# A nanobody against a BRCT domain-containing protein from Clostridium sardiniense

An arginine projected from a helix of the target, a BRCT domain-containing protein from Clostridium sardiniense, and the starting nanobody surrounded it with an aspartate, a tyrosine, a histidine and a tryptophan. The rest of the site mixed hydrophobic strand residues with loops and acidic side chains.

Target sequence: MENNICKNIFDGKVIVFTGTMRESISKMREIAVNYGAKTPKAVSTRTNLVVVGKNPGKKLTKARELRIDVISEDEFWEKLSL

Starting nanobody: QVQLQESGGGSVQAGGSLRLSCVASGSIEIPLLMDWYRQAPGKQRELVAGIFIGGLIFYGDFVKGRFTISRDNAKNTVYLQMDSLKPEDTAVYYCAALFRSRSGRPSHYWGHGTQVTVSS

Predicted structure:
């Protein structure tokens, strides 16, 4: 029931979600906000993390060019132990 | 220090095939993501394909099933099999690798690129 995950694991983090995922992007944003994140739609120099699914498009390219950390949907869930 | 070395580029006739390889050396860690990009003269760099350590694979829209990405984690190597090549595939192809973040070192690495030229 309760877990040892820090409730503020994403505090101060700006996270962008892109591509097709098992969970809806709207729900993934809601979850990230509950753990302290901001979740704008666009990748910018303020972005700390991009979470990618299938067909991530230009957002992934931009993240890589800006040297922003990138993880898959599975790794996002692993960080939250969900 | 991490270095990426592409190989397998060259010239081929339209309809032909090439297999690109890229080795990430200088680290015992397996990259979280290995990916390919391409850039033709006067165009922006665009995603070709990527593969995560956990097996998630993705392609650029233009690929349309013609290319196949794979990786060998034991060798820190990513491959791009390119079939049914078209003149518009002519570009410099760049390998990239992303490692998990570590304090005091870069996690993003780019290769120097390999030229692919497709003649009609």
């Amino acid at each position: 029931m309760e877990n040892n995950i820090c409730k503020n694991i994403f505090d101060g983090k700006v996270i962008v979600f892109t591509g097709t995922m098992r969970e809806s992007i709207s729900k993934m944003r809601e979850i990230a906000v509950n753990y302290g994140a901001k979740t704008p739609k666009a990748v910018s120099t303020r972005t700390n993390l991009v979470v990618v699914g299938k067909n991530p498009g230009k957002k992934l390219t931009k993240a890589r060019e800006l040297r922003i950390d990138v993880i898959s949907e599975d790794e996002f869930w692993e960080k939250l132990s969900l | 220090q991490v270095q990426l070395q592409e190989s397998g580029g060259g010239s081929v006739q339209a309809g032909g095939s090439l297999r690109l390889s890229c080795v990430a050396s200088g680290s015992i860690e397996i990259p979280l993501l290995m990916d390919w990009y391409r850039q033709a003269p006067g165009k922006q760099r665009e995603l070709v394909a990527g593969i995560f350590i956990g097996g998630l694979i993705f392609y650029g829209d233009f690929v349309k099933g013609r290319f196949t990405i794979s990786r060998d984690n034991a060798k820190n190597t990513v491959y791009l099999q390119m079939d049914s090549l078209k003149p518009e595939d002519t570009a410099v192809y760049y390998c990239a690798a992303l490692f998990r973040s570590r304090s005091g070192r870069p996690s993003h690495y780019w290769g120097h690129g390999t030229q692919v030229t497709v003649s009609s």

All structures and outcomes here came from computational prediction, and nothing was measured at the bench. Numbering is sequential along each chain, with no antibody scheme applied, and every mutation was in the binder.

## The Arg64 helix and the neighbouring strands

The first mutant combined D35K, F58L and Y59D. Binder Asp35, in CDR1, had formed a salt bridge with that arginine, target Arg64. In CDR2, Phe58 had rested on target Pro56 and Leu60, while Tyr59 grazed target Asn55. In this mutant, the predicted hold on the target was far weaker, and no reliable pose emerged. Lysine facing arginine suggested repulsion, although the three effects could not be separated.

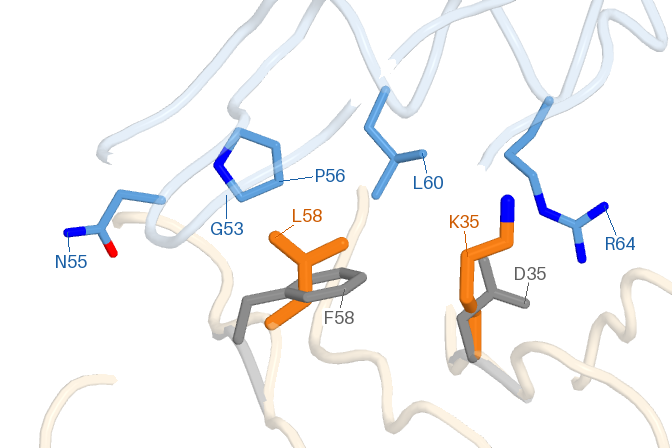
F58L and D35K laid onto the earlier pose near target Pro56, Leu60 and Arg64, with old side chains gray, new ones orange and target residues blue. Here and below, any dashes link polar atoms that lie close in one sampled model; some don't hold up in repeat predictions, and the text doesn't count them.

R100L replaced a CDR3 arginine that had paired with target Glu75. Given this mutation, the binder was expected to bind worse. Leu100 found no lasting contact, so the cost probably reflected the missing salt bridge.

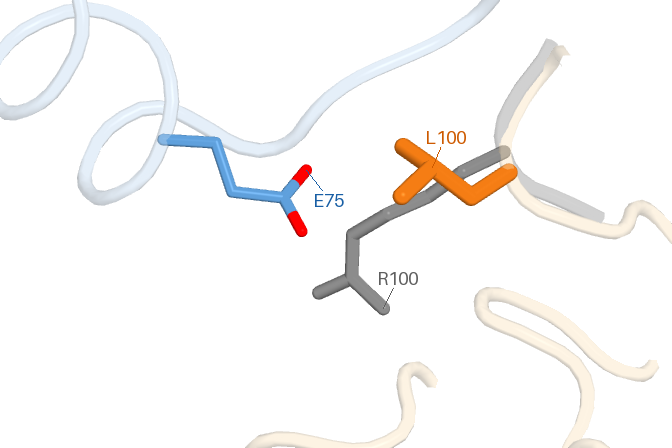
R100L beside target Glu75.

Next came L33F, F52T and R100G. Binder Leu33 had brushed target Arg64 and Val70, binder Phe52 had covered the target's strand residues Val52, Ile71 and Ser72, and Arg100 had supplied the bridge to Glu75. Against the working design, still the starting sequence, computed binding was judged far worse. The binder could not be placed with confidence. Losing both an aromatic ring and a charge pair could account for this, as could crowding at position 33.

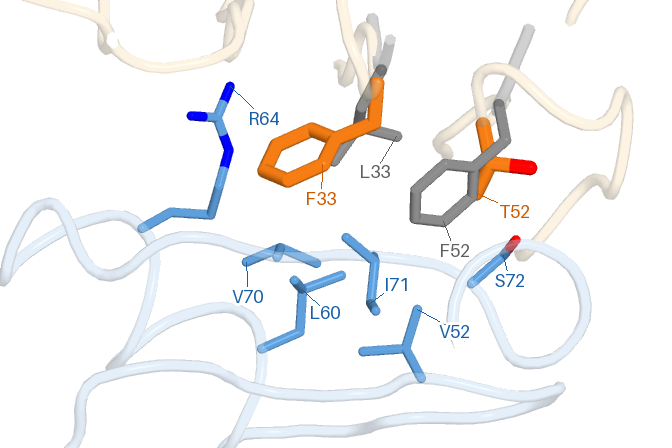
F52T and L33F laid onto the earlier pose, with target Val52, Arg64, Val70 and Ile71.

L33E, A96Y and L98F altered binder Leu33 and Ala96, both at the fringe of target Arg64, and Leu98, which had leaned on target Val70. Carrying these, the nanobody was predicted to be a far weaker binder. There was no trustworthy pose to read, but two added rings and a new charge may have overfilled this region.

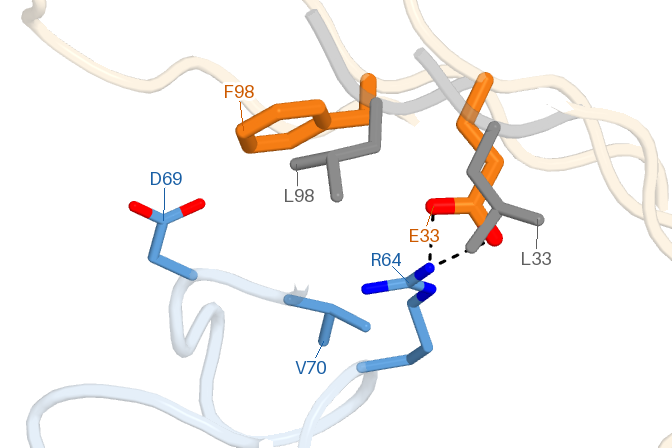
L98F and L33E with target Arg64, Asp69 and Val70.

D35Y changed only the binder's acidic partner for target Arg64. It seemed to diminish modelled affinity sharply, leaving no convincing complex. Tyrosine is neutral and much larger than aspartate, so this result, consistent with the earlier lysine, suggested a need for a compact acid.

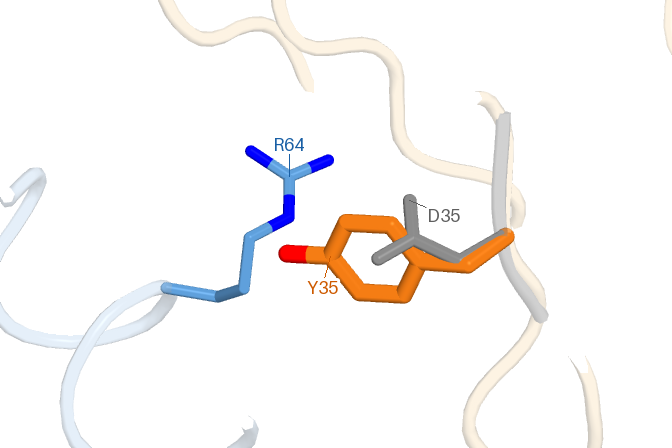
D35Y laid onto the earlier pose beside target Arg64.

F52S, F58I and L98W changed three hydrophobic contacts: binder Phe52 on the target's strands, Phe58 on target Pro56 and Leu60, and Leu98 on target Val70. The predicted grip was far weaker, and the pose was uncertain. Stripping both rings from CDR2 may have left gaps while tryptophan added bulk elsewhere, but no single mutation could be blamed.

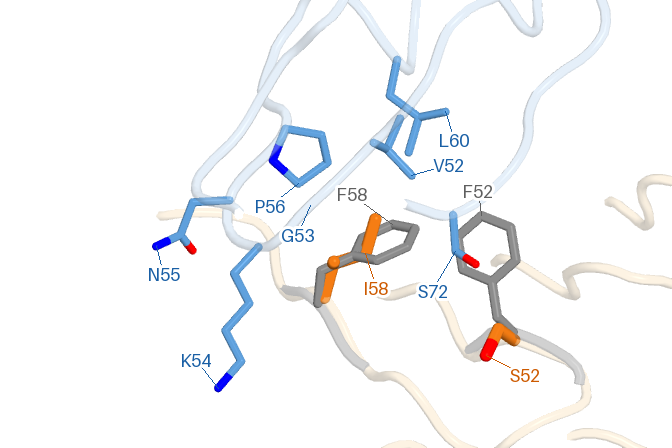
F58I and F52S laid onto the earlier pose, with target Val52, Pro56, Leu60 and Ser72.

## The loops around target Asn55 and Arg67

L56R, Y59V and H108Y came together. Binder Leu56 had lain against target Gly53, with Tyr59 just reaching Asn55 in the same target loop. His108, in CDR3, had nestled against target Arg64, Arg67 and Ile68, hydrogen bonding to the first and to the backbone of the others. With these mutations, the binder was expected to bind far worse. No dependable pose remained. Tyrosine may have been too large for the histidine's niche, though the other mutations could also have been responsible.

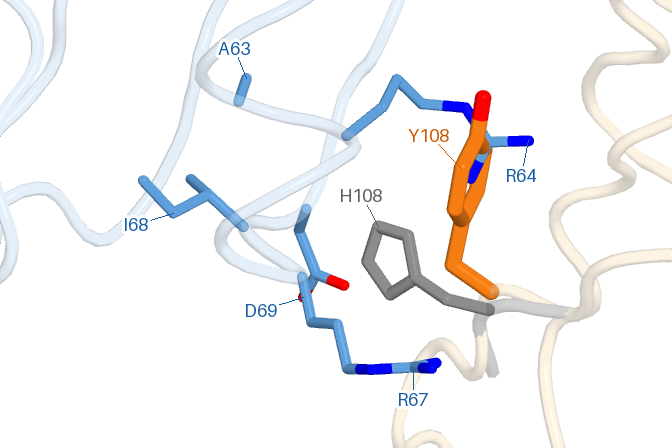
H108Y laid onto the earlier pose among target Arg64, Arg67, Ile68 and Asp69.

Y59W alone enlarged the binder tyrosine that had skimmed target Asn55. Compared with the working design, its computed binding was judged far worse. Trp59 made no persistent contact, and binder Leu56 left target Gly53, while binder Leu33 settled against target Arg64. These small shifts did not readily explain so large a loss.

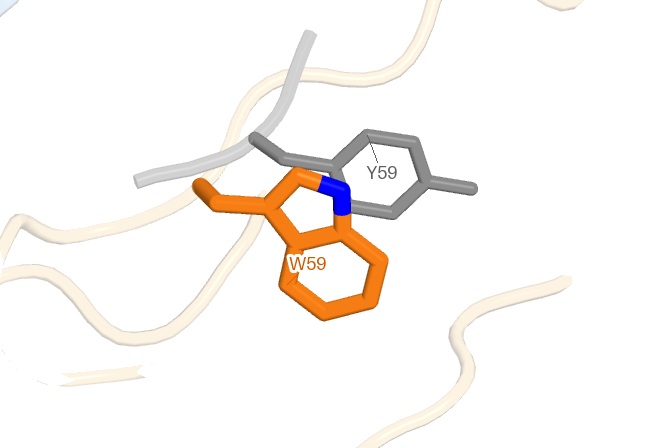
Y59W, with no target residue near enough to draw.

Y59R put a positive charge at the same peripheral position. Carrying it, the nanobody was predicted to be a much weaker binder. Arg59 still grazed target Asn55, but binder Leu56 again lost target Gly53. Both single mutants hinted that Tyr59 acted indirectly, perhaps by supporting the shape of CDR2.

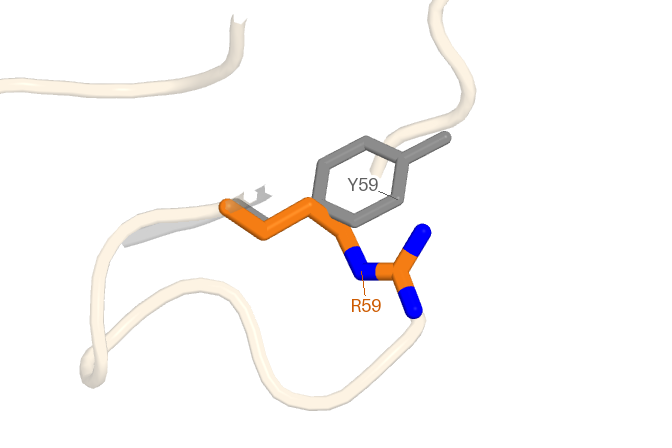
Y59R, with no target residue within drawing range.

## CDR3 and the stretch around target Val70

L98A trimmed the binder leucine that had rested on target Val70. It seemed to enhance modelled affinity, and this mutant became the working design. Ala98 only brushed target Arg64 and Val70, but binder Leu32 now reached target Ile71, and His108 gained a hydrogen bond to target Asp69. The smaller side chain may have let the neighbouring loops settle differently.

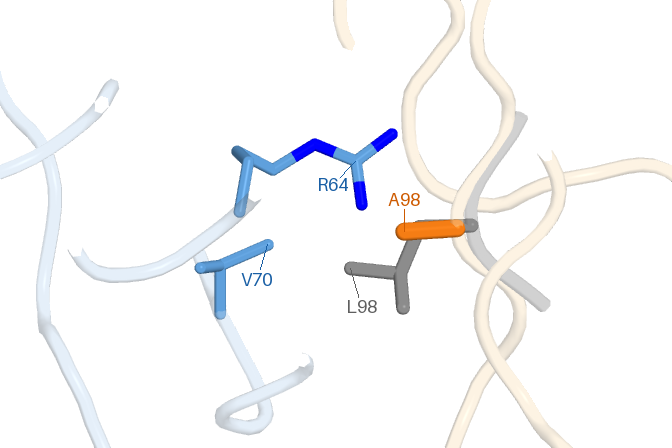
L98A with target Arg64 and Val70.

On that background came I53S, A98L and P106F. Binder Ile53 and Pro106 had made no consistent contact, and Ala98 only light ones. The predicted hold was stronger, and all three mutations were carried forward. Phe106 lay across target Asp69 and Ile71, the restored Leu98 met target Val70, and Ser53 stayed unengaged. Binder Leu47 and Phe52 picked up target Pro56 and Val70, respectively, while Leu32 let go of target Ile71 and hydrogen bonds from binder Ala97 and Ser101 disappeared. The new ring was the most plausible contributor, although this mutant did not isolate it.

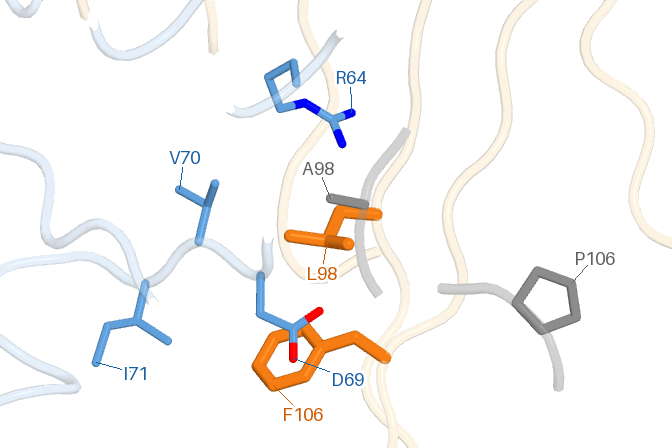
A98L and P106F with target Arg64, Asp69, Val70 and Ile71.

D35K, F58T and L98P replaced the binder's salt bridge to target Arg64, its ring over target Val52, Pro56 and Leu60, and its leucine on target Val70. Against the new working design, computed binding was judged far worse, with no credible pose. Charge repulsion, lost hydrophobic cover and a proline constraining the CDR3 backbone were all possible causes.

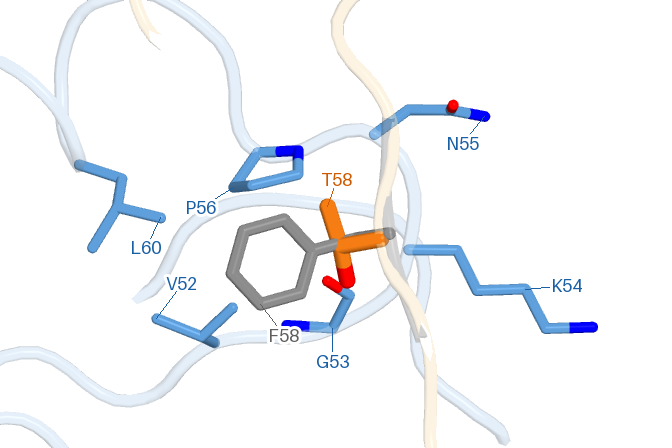
F58T laid onto the earlier pose near target Val52, Pro56 and Leu60.

L32Y, F106Y and H108N followed. Binder Leu32 had touched target Glu75, Phe106 had covered target Asp69 and Ile71, and His108 had hydrogen bonded to target Arg64, Arg67 and Asp69. Carrying these, the nanobody was predicted to bind about as well as the working design, which was retained. Tyr32 met target Ile71 and hydrogen bonded to the backbone of Ser72, Tyr106 lay on target Ile68 and Asp69, and Asn108 kept the bonds to both target arginines. Binder Arg100 gained a salt bridge to target Asp69, while binder Leu56 left target Gly53. Gains and losses may have cancelled.

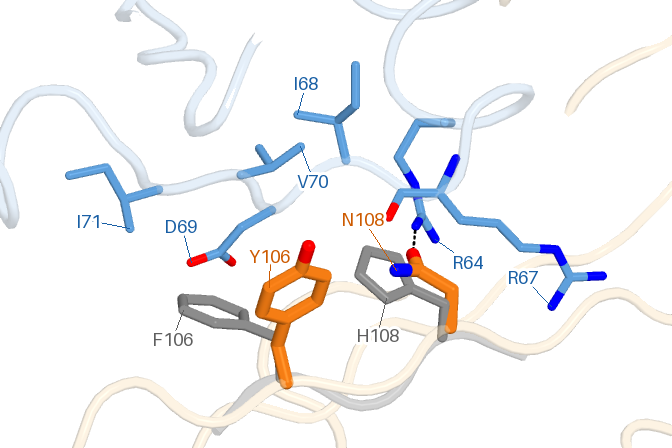
H108N and F106Y with target Arg64, Arg67, Ile68, Asp69 and Ile71.

F106R alone exchanged the ring over target Asp69 and Ile71 for a flexible cation. Given this mutation, the binder was expected to bind far worse. Arg106 formed no stable contact, even with the aspartate, and binder His108 lost its hydrogen bond to that residue. This patch apparently preferred a flat ring to a complementary charge.

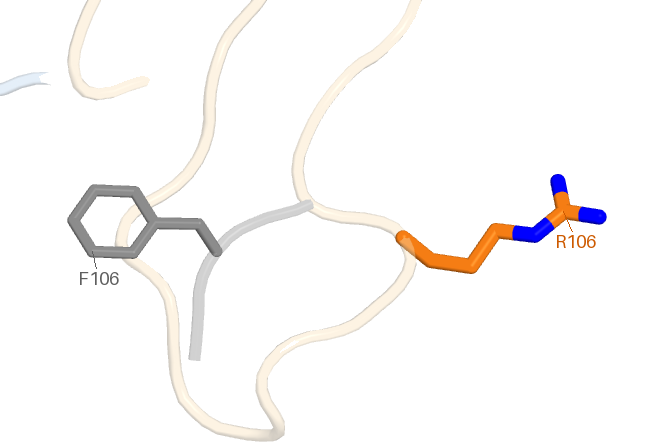
F106R, with the old binder laid onto the new pose and no target residue close enough to draw.

## The flanks of target Arg64

H108E replaced the binder histidine that had linked target Arg64, Arg67 and Asp69. It seemed to diminish modelled affinity greatly, and no reliable pose was found. Despite the two arginines, glutamate may have been repelled by Asp69. Unlike histidine or asparagine, its charged side chain also cannot donate a hydrogen bond.

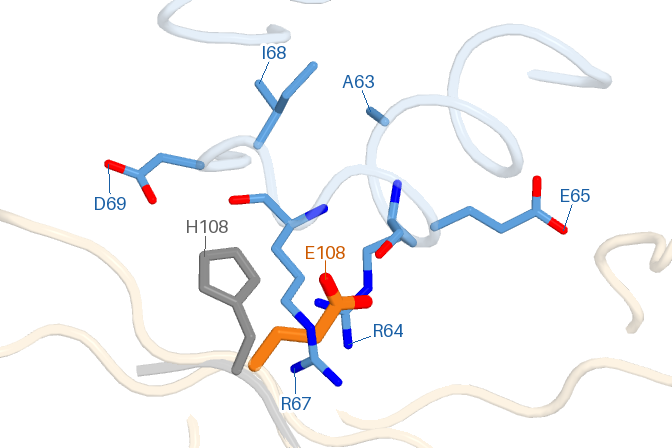
H108E laid onto the earlier pose among target Arg64, Glu65, Arg67 and Asp69.

L33K changed a CDR1 leucine that, in the working design, lay against target Arg64. The predicted hold was far weaker, and the binder's placement became uncertain. A positive charge beside the arginine was probably a poor substitute for nonpolar contact.

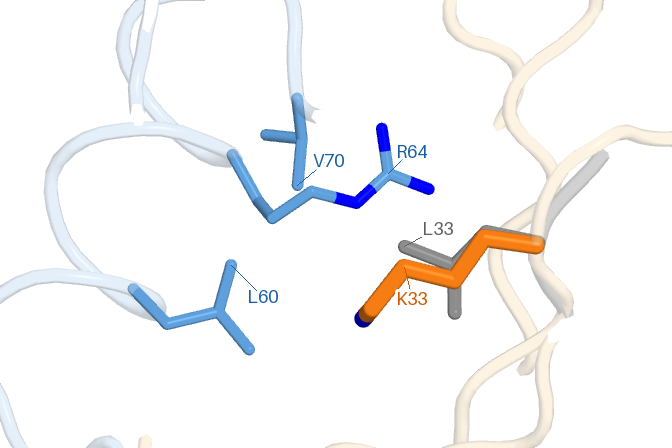
L33K laid onto the earlier pose with target Leu60, Arg64 and Val70.

L33T swapped the same leucine for a small, neutral, polar residue. Its computed binding was judged far worse than the working design's, again without a dependable pose. Charge alone could therefore not explain this position, and leucine's shape and hydrophobicity probably mattered.

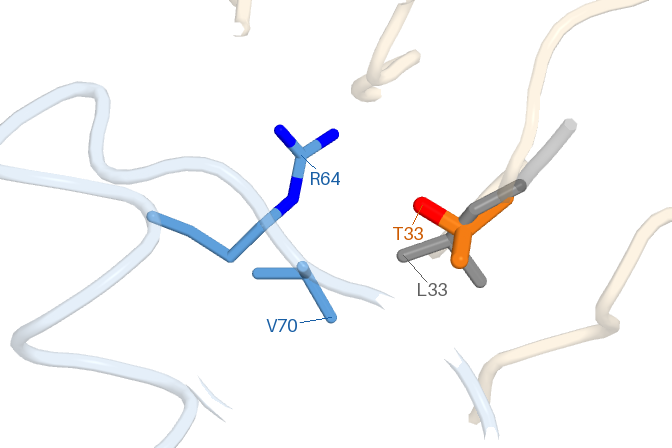
L33T laid onto the earlier pose with target Arg64 and Val70.

## The whole interface

The best design overall came from the I53S, A98L and P106F mutant. Because position 98 had returned to leucine, it differed from the start only by I53S and P106F. It was predicted to bind far better than the starting nanobody, with a confidently modelled interface.

Final sequence: QVQLQESGGGSVQAGGSLRLSCVASGSIEIPLLMDWYRQAPGKQRELVAGIFSGGLIFYGDFVKGRFTISRDNAKNTVYLQMDSLKPEDTAVYYCAALFRSRSGRFSHYWGHGTQVTVSS

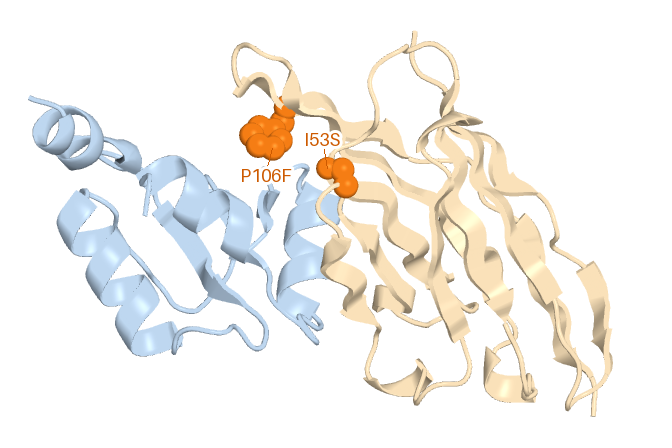
The final complex, with the target pale blue, the binder pale orange and side chains that differ from the start as orange spheres.

The predictions favored a binder that enclosed target Arg64 with a compact acid at 35, leucine at 33 and a hydrogen bond donor at 108, where histidine served and asparagine was tolerated alongside other mutations. Framework Tyr37 and Trp110, never varied, completed that enclosure. They also favored an aromatic ring at binder position 106 over target Asp69, arginine at 100 for target Glu75, and tyrosine at 59 despite its slight contact. Binder Phe52 and Phe58 supplied hydrophobic cover, though neither was tested alone, and position 98 accepted alanine or leucine. The changes to avoid, by these predictions, were losing the acid at 35, placing charged or small polar residues at 33, and introducing arginine at 106 or glutamate at 108 merely because an opposite charge lay nearby.